Side-chain replacements in a minibinder against a fungal amidohydrolase-related protein

The site on this amidohydrolase-related domain-containing protein from Basidiomycota poses a mixed chemical problem. Acids, lysines and histidines lie among nonpolar side chains, so a binder must cover exposed carbon without stranding polar groups away from water.

Target sequence: MPSLVSTAPIRTDQPCPPGSWDVHHHIFDLDKFPLAPTRHFTPSSAPLRSFETFQHSMGIEHACIAHGLSFGTDPSSLLYYLKYFNETGRAYACIDIEKTTDEQIQSMKDQGVKGIRIDYHLHKAQHDKEQQIRCMKRYADRIAPFGWGLQTYHPHPEYYDSLAPIIASLPVSMVVDHFGGLKTASLLEFQGIDTSSFDVAAQPGLGALCSLLKDNKLWIKLSAPYRCSEDPTFEDMKPLVRALVDANPDRVLYGSDWPHTQPFHRRPKGLKGEDVETFLDFDDKTWVNKLKTWLSDDEWDKLMVKNPRVFIGYEGKD

Starting minibinder, 66 residues: QVPYLVQAAILEFADYEKDDDDLKAFIKSLEELIDEREEEAKKEPDNEPLKADLKESRKQLEELKN

Modelled complex:
């Protein structure tokens, strides 16, 4: 019998290092898992097989799934995927904390859930900083006995001047998505806003986010630059990346935001929650390679490998 | 500049389902933002661009209230 030897090509163009984590993405296996009828948008299908192909193309070894808010408070798809990621995957879930028992929370924790993603749309809090404060306190009190953290996002970075003392006082960790919603001139110009006096480095909210980072009171995801910028090269993101890393290089995290749902400012007017939307055609490799050029080797290793291990509490072998 | 923040916040608010309570809460948040920037502006009485920005922001807020 002849011997067969595999000569499959080595993927030398992978931008992510060994042991790297992606701490923000969504899997939409819509053949298996129905979306919530009250959802604010309907994604196209983005099944597990496609995500695995994406991970391999990037060289990403670990995943922390952010609950897709289109599933509402039903974590069943997220728990299904945790079984298949086993030792290499974790998640932040969106659940109904008023109806979820301690036993159910403990069961999700045992399966690899590390915290809650708060759905501010569900709570009518997206544009209401007082309601955001109430949500953060209520969720934090519910989950603190389990050692879980909170994940939030809202499009008002200026709120952080008011939110920072609250976040700093929480009995649980806080992670904010996508640069905390900080803005660039190219985004504002795309929206028709005059930027003649805009200073990206002095924008309201940036100082508060940096202060929280310095005090180890916040984690922040350097993810989805298309939510902050309309510069086709994303070069205008550099000042934001440097400000956040300079504030605390030990508290920044990488997230792909795969499969790249549309940012709010690009969504057509009049879309209904049930209307199917396509994903952005985002070049993850070009972005990640550019991000790397803005960081020292140590900062890069922290962003991709060391920081997520601390954030997750991951003790596994790499 | 305060006018870019108020404009951006209004754009983020504009495309969602809302009721009178949502609008009232949003207006309160905008008022707080403008009030904070006005207090900062008192420390810079010669900053004419900042004064003009705050005047425009108050105009935008009043339009939203109506």
């Amino acid at each position: 019998m002849p011997s067969l030897v595999s000569t499959a090509p080595i993927r030398t163009d992978q931008p992510c290092p060994p042991g790297s984590w992606d701490v923000h993405h969504h899997i939409f296996d819509l053949d298996k898992f129905p979306l919530a009828p009250t959802r604010h948008f309907t994604p196209s299908s983005a099944p597990l097989r496609s995500f695995e192909t994406f991970q391999h193309s990037m060289g990403i070894e670990h995943a922390c799934i952010a609950h897709g808010l289109s599933f509402g408070t039903d974590p069943s798809s997220l728990l299904y995927y945790l079984k298949y990621f086993n030792e290499t995957g974790r998640a932040y879930a969106c659940i109904d904390i008023e109806k979820t028992t301690d036993e159910q929370i403990q069961s999700m924790k045992d399966q690899g859930v590390k915290g809650i993603r708060i759905d501010y749309h569900l709570h009518k809090a997206q544009h209401d900083k007082e309601q955001q404060i109430r949500c953060m306190k209520r969720y934090a009190d519910r989950i603190a006995p389990f050692g879980w953290g909170l994940q939030t996002y809202h499009p008002h970075p200026e709120y952080y001047d008011s939110l920072a003392p609250i976040i700093a006082s929480l009995p649980v960790s806080m992670v904010v998505d996508h640069f905390g919603g900080l803005k660039t001139a190219s985004l504002l110009e795309f929206q028709g806003i005059d930027t003649s006096s805009f200073d990206v480095a002095a924008q309201p909210g940036l100082g508060a986010l940096c202060s929280l980072l310095k005090d180890n009171k916040l984690w922040i995801k350097l993810s989805a630059p298309y939510r902050c910028s309309e510069d086709p090269t994303f070069e205008d993101m550099k000042p934001l990346v440097r400000a956040l890393v300079d504030a605390n290089p030990d508290r920044v995290l990488y997230g792909s935001d795969w499969p790249h749902t549309q940012p709010f400012h690009r969504r057509p007017k009049g879309l209904k929650g049930e209307d199917v939307e396509t994903f952005l055609d985002f070049d993850d490799k070009t972005w990640v390679n550019k991000l790397k050029t803005w960081l020292s080797d140590d900062e890069w290793d922290k962003l991709m490998v060391k920081n997520p291990r601390v954030f997750i509490g991951y003790e596994g072998k790499d | 500049q305060v006018p870019y923040l108020v404009q951006a916040a209004i754009l983020e608010f504009a495309d969602y389902e809302k009721d009178d309570d949502d609008l009232k809460a949003f207006i309160k948040s905008l008022e707080e933002l403008i009030d904070e920037r006005e207090e900062e502006a008192k420390k810079e009485p010669d900053n004419e661009p900042l004064k003009a920005d705050l005047k425009e922001s108050r105009k935008q807020l009043e339009e939203l209230k109506n």

All structures and outcomes here come from computational prediction, not from measurement. At the start, binder helix 1 lies against target K183, Q191, I193 and F198, while helix 2 meets target K129, E158 and Y159. Each round modifies the parent, the best design so far.

Round 1. The predicted verdict on L11S/F13N is reduced binding. In the parent's helix 1, L11 rests against target Q191 and I193, and F13 against target H127. The variant cannot be placed reliably. Small polar side chains probably give up useful packing surface, though neither replacement is tested alone. The parent is kept.

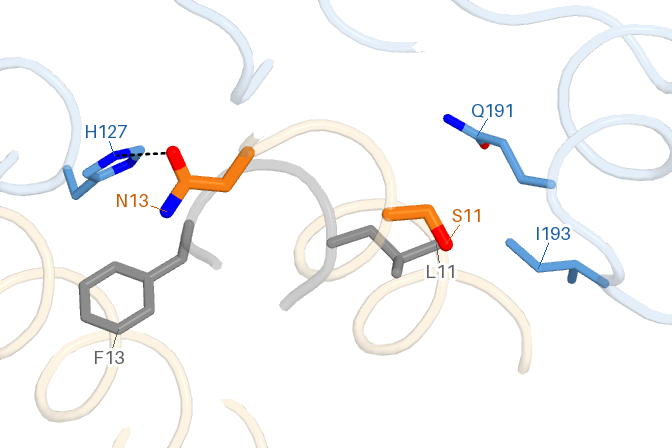
L11S/F13N near target H127, Q191 and I193, with old side chains gray, new ones orange and target residues blue. In every panel, a dashed line is a polar contact in that particular model; the text follows the consensus of the predictions, so the two can differ.

Round 2. Variant R37Y has a predicted affinity roughly matching the parent's. Arginine and tyrosine alike only graze target P204 from helix 2, so the ring finds little to cover. Elsewhere, binder Q1 gains a hydrogen bond to the backbone of target D199, while binder K28 loses its salt bridge to target E130, changes that may offset each other. R37 stays.

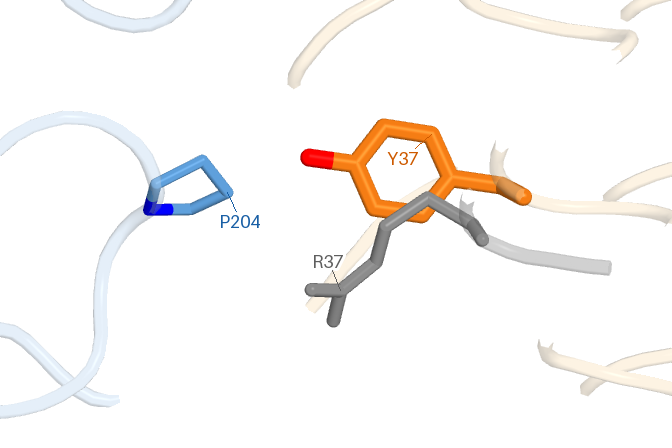
R37Y beside target P204.

Round 3. In this model, F26V/E36D appears to leave the binder worse at binding the target. On the parent's helix 2, F26 brushes target H127 and H156, and E36 lies near the like-charged target D161. Valine removes aromatic bulk, and aspartate keeps the negative charge. No dependable arrangement emerges to show which matters, and both are dropped.

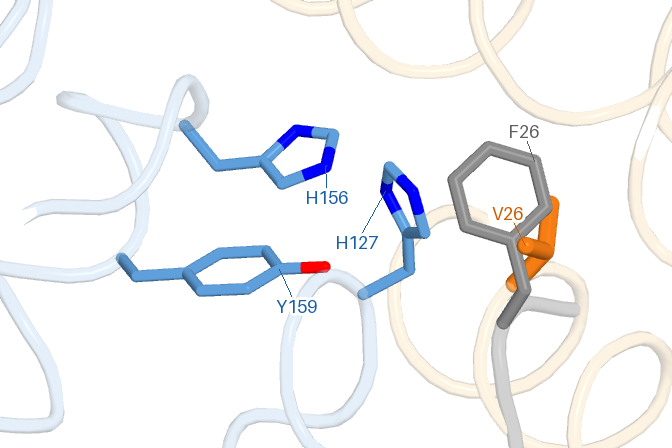
F26V laid onto the parent's pose, with target H127, H156 and Y159.

Round 4. The computed verdict on L33V is greatly improved binding. Leucine at this helix 2 position contacts target E158, whereas valine contacts both E158 and Y159. Binder S29 gains a hydrogen bond to the backbone of target K129, and binder Y16 now meets target H40 and hydrogen-bonds to target H121. The shorter side chain plausibly lets the helix settle closer. L33V is carried forward.

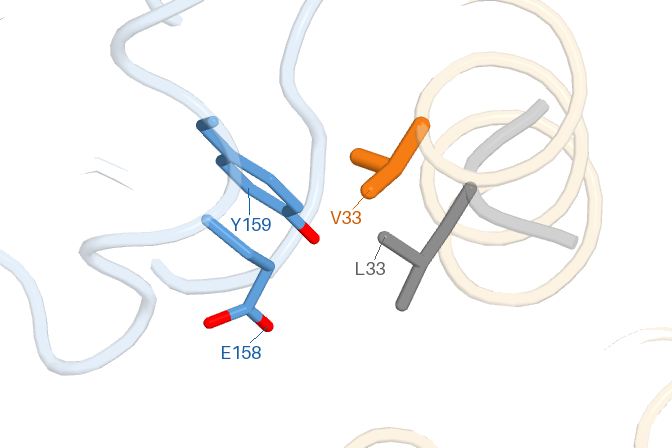
L33V with target E158 and Y159.

Round 5. Variant R37Y, now alongside V33, has lower predicted affinity than the parent. Tyrosine keeps arginine's contact with target P204 and hydrogen-bonds to target D161, but binder E12 and Y16 lose their packing against target H156 and H40, respectively. A replacement that is neutral beside L33 may disturb the fit that V33 allows. It is not retained.

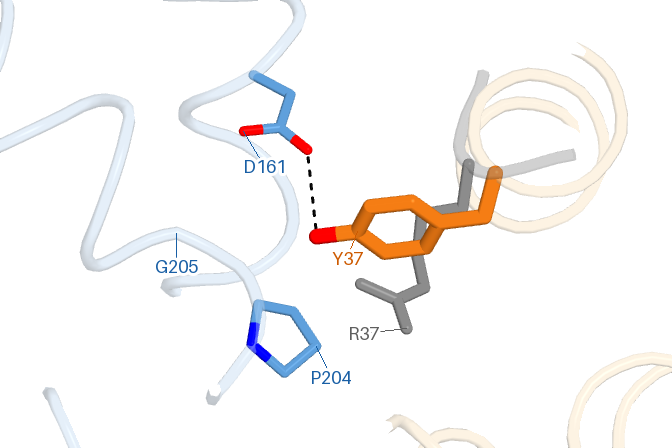
R37Y with target D161, P204 and G205.

Round 6. In this model, R37Y/E63A appears to weaken binding. Y37 again engages target D161 and P204, the losses of round 5 recur, and binder Y16 also loses its hydrogen bond to target H121. Position 63, in helix 3, makes no lasting target contact as either residue and offers no evident rescue. The parent stands.

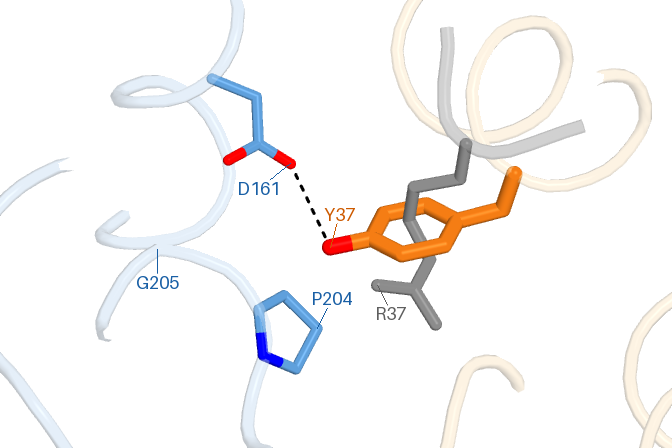
The R37Y replacement with target D161, P204 and G205.

Round 7. The predicted verdict on F13L/D22P is sharply reduced binding. In the parent, F13 lies against target H127, and D22 in helix 2 forms a salt bridge with target K124. The variant's placement is uncertain. Leucine removes a ring, while proline removes a charge and constrains the backbone, so either could be responsible. Neither is kept.

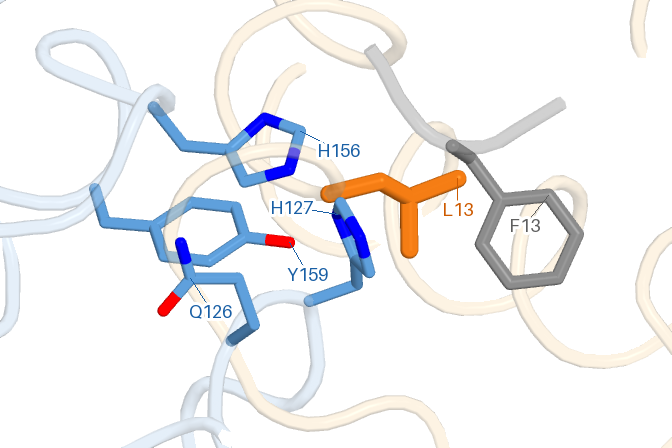
F13L laid onto the parent's pose, with target Q126, H127, H156 and Y159.

Round 8. Variant L11K/V33L has far lower predicted affinity than the parent. Lysine preserves position 11's packing against target Q191 and I193 and adds a hydrogen bond to the Q191 backbone. L33, however, loses target Y159 and scarcely reaches E158, while binder S29, E32 and E36 lose contacts with target K129. Reversing round 4 could explain the decline, leaving lysine's own effect unresolved. Both are discarded.

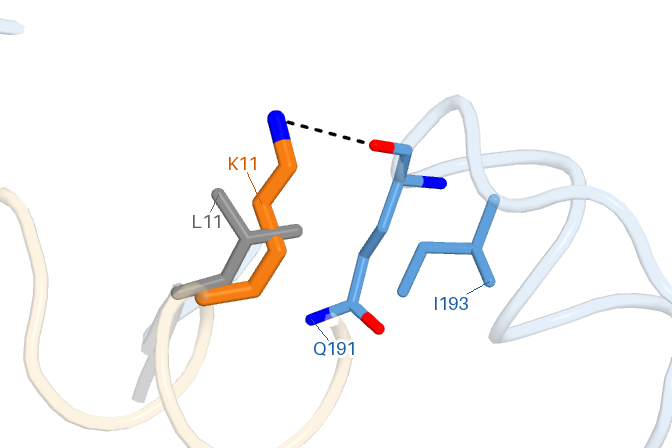
L11K with target Q191 and I193.

Round 9. In this model, V33Y appears to leave the binder much worse at binding. Tyrosine retains target E158 but exchanges Y159 for P204. On helix 1, binder E12 loses its salt bridge to target K183 and its packing against target P155 and H156. The large ring probably shifts the whole binder, consistent with a position better suited to valine than to leucine. V33 stays.

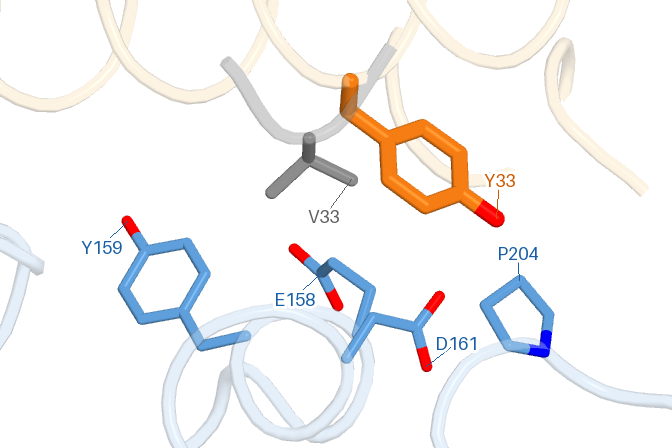
V33Y with target E158, Y159, D161 and P204.

Round 10. The computed verdict on D15Y/V33K is greatly reduced binding. In the parent, D15 on helix 1 touches target F264 and pairs with target K269, a salt bridge tyrosine cannot make. Lysine at 33 might complement target E158, but is probably too long for the space beside target Y159. The model finds no trustworthy placement, the effects cannot be separated, and the parent is kept.

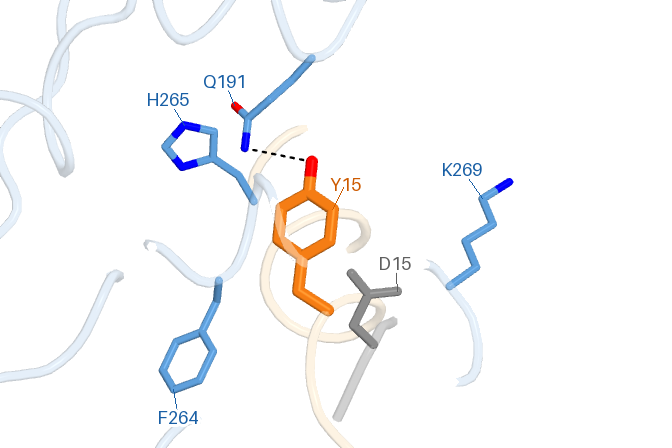
D15Y with target Q191, F264, H265 and K269.

Round 11. Variant V2L/A8S has far higher predicted affinity than the parent. In helix 1, V2 only skims target D194, whereas L2 packs against target P204. Position 8 trades alanine's contact with target K183 for a serine hydrogen bond to target Q191. Binder Q1 gains hydrogen bonds to the target backbone at S197 and D199, although binder Y4, E12 and Y16 lose some packing. Better anchoring along this target loop may explain the gain, but neither replacement can be credited alone. Both are carried forward.

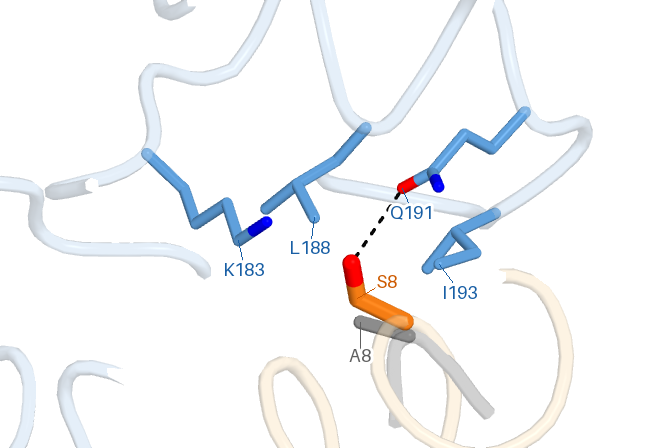
A8S with target K183, L188, Q191 and I193.

Round 12. In this model, Q1M appears to leave the binder no better or worse at binding. At the N-terminus, methionine gives up the hydrogen bonds to the target backbone, keeps packing against target F198, D199 and A202, and adds Q203. Extra packing may compensate for the lost polar contacts. Q1 stays.

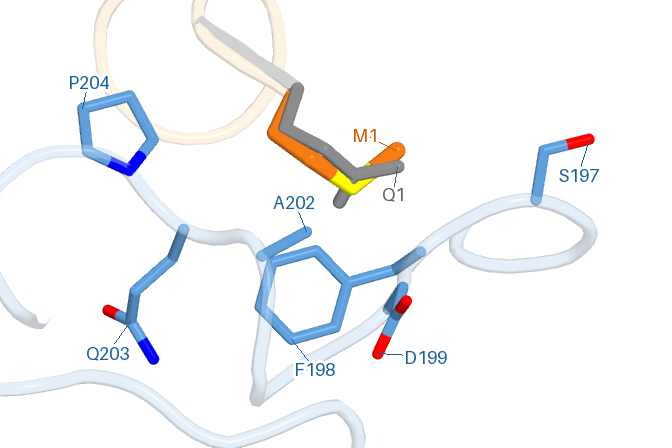
Q1M with target S197, F198, D199, A202, Q203 and P204.

Round 13. The predicted verdict on V6I/A14E is essentially unchanged binding. Neither helix 1 position contacts the target consistently, before or after, which probably explains why added bulk and charge are tolerated. Binder L5 gains contact with target P157 without evident benefit. The parent is retained.

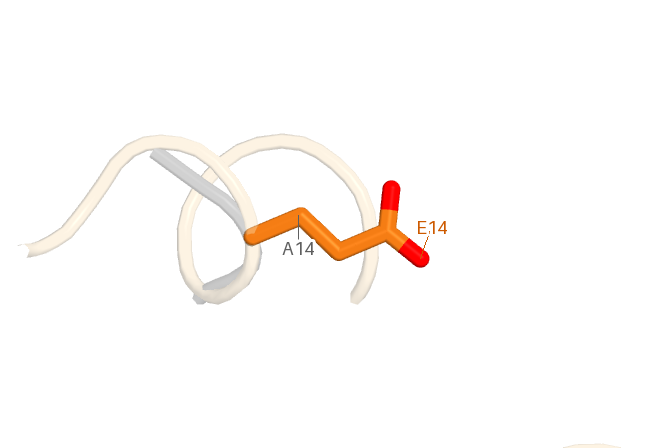
A14E, with no target residue close enough to be drawn.

Round 14. Variant E36R has much lower predicted affinity than the parent. Like glutamate, arginine hydrogen-bonds from helix 2 to target S162, and it also lies against the acidic target D161. These local contacts do not explain the decline. Binder Q1 loses its hold on target S197, F198 and D199, suggesting a cost elsewhere in the interface. E36 stays.

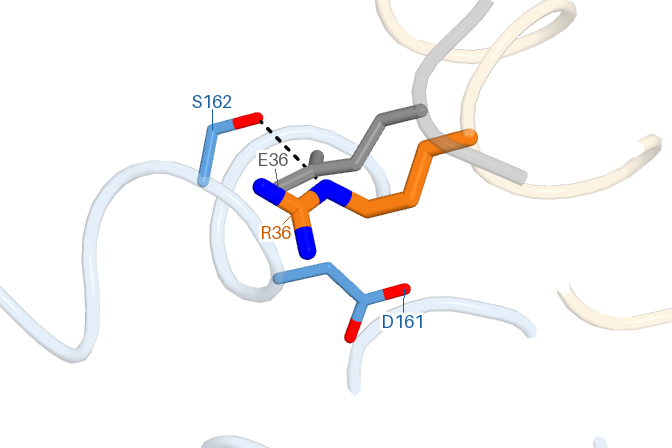
E36R with target D161 and S162.

Round 15. In this model, A9G/E32R appears to weaken binding severely. In the parent, A9 lightly touches target H156 and E158, while E32 forms a salt bridge with target K129 close to target E130. The variant has no reliable bound structure. Arginine may repel K129 despite complementing E130, and glycine may loosen helix 1. Neither is adopted.

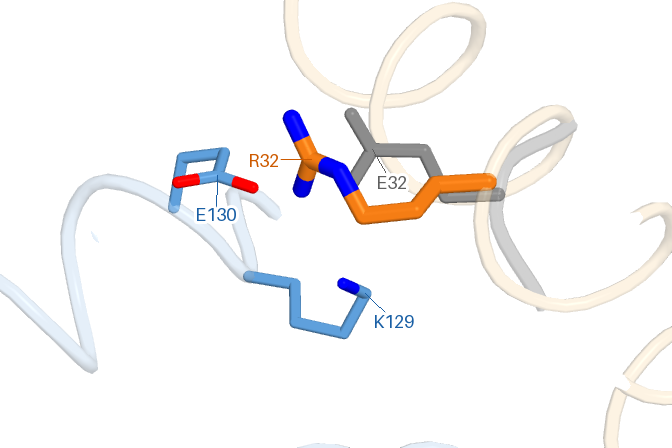
E32R laid onto the parent's pose, with target K129 and E130.

Round 16. The computed verdict on F26Y is strongly reduced binding. Phenylalanine rests against target H127; tyrosine also reaches target H156 and Y159 and hydrogen-bonds to target E158. However, contacts along helix 1 rearrange, with binder L2 losing target P204 and binder Q1 its hydrogen bond to target S197. Accommodating the hydroxyl may displace these anchors, outweighing the local gains. F26 stays.

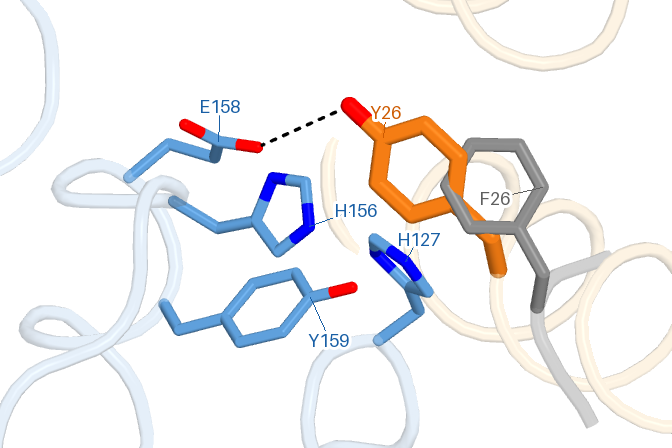
F26Y with target H127, H156, E158 and Y159.

The best design overall is V2L/A8S/L33V, which has a confidently modelled interface and is predicted to bind far better than the start.

Final sequence: QLPYLVQSAILEFADYEKDDDDLKAFIKSLEEVIDEREEEAKKEPDNEPLKADLKESRKQLEELKN

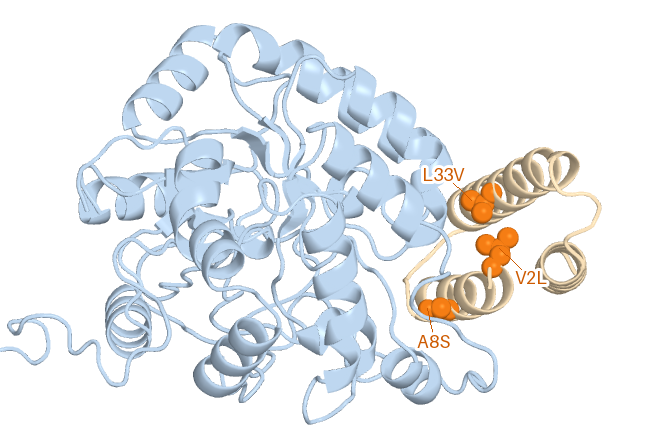
The final complex, with the target pale blue, the binder pale orange and the V2L/A8S/L33V side chains as orange spheres.

The predictions most clearly favor a compact nonpolar side chain at binder position 33, with valine fitting against target E158 and Y159. They also favor, as a pair, leucine at 2 against target P204 and serine at 8 bonding to target Q191. Either glutamine or methionine at binder position 1 serves along the target loop around F198.

The favored interface also keeps binder L11 against target I193, phenylalanines at 13 and 26 against target H127, and E36 beside target S162. Binder acids at 12, 15, 22 and 32 pair with target K183, K269, K124 and K129, respectively, and binder R37 with target D161, although most of these contacts are not tested singly. The predictions argue against larger residues at binder position 33, tyrosine at 26 or 37, and arginine at 36, where a new local contact can come with losses elsewhere in the interface.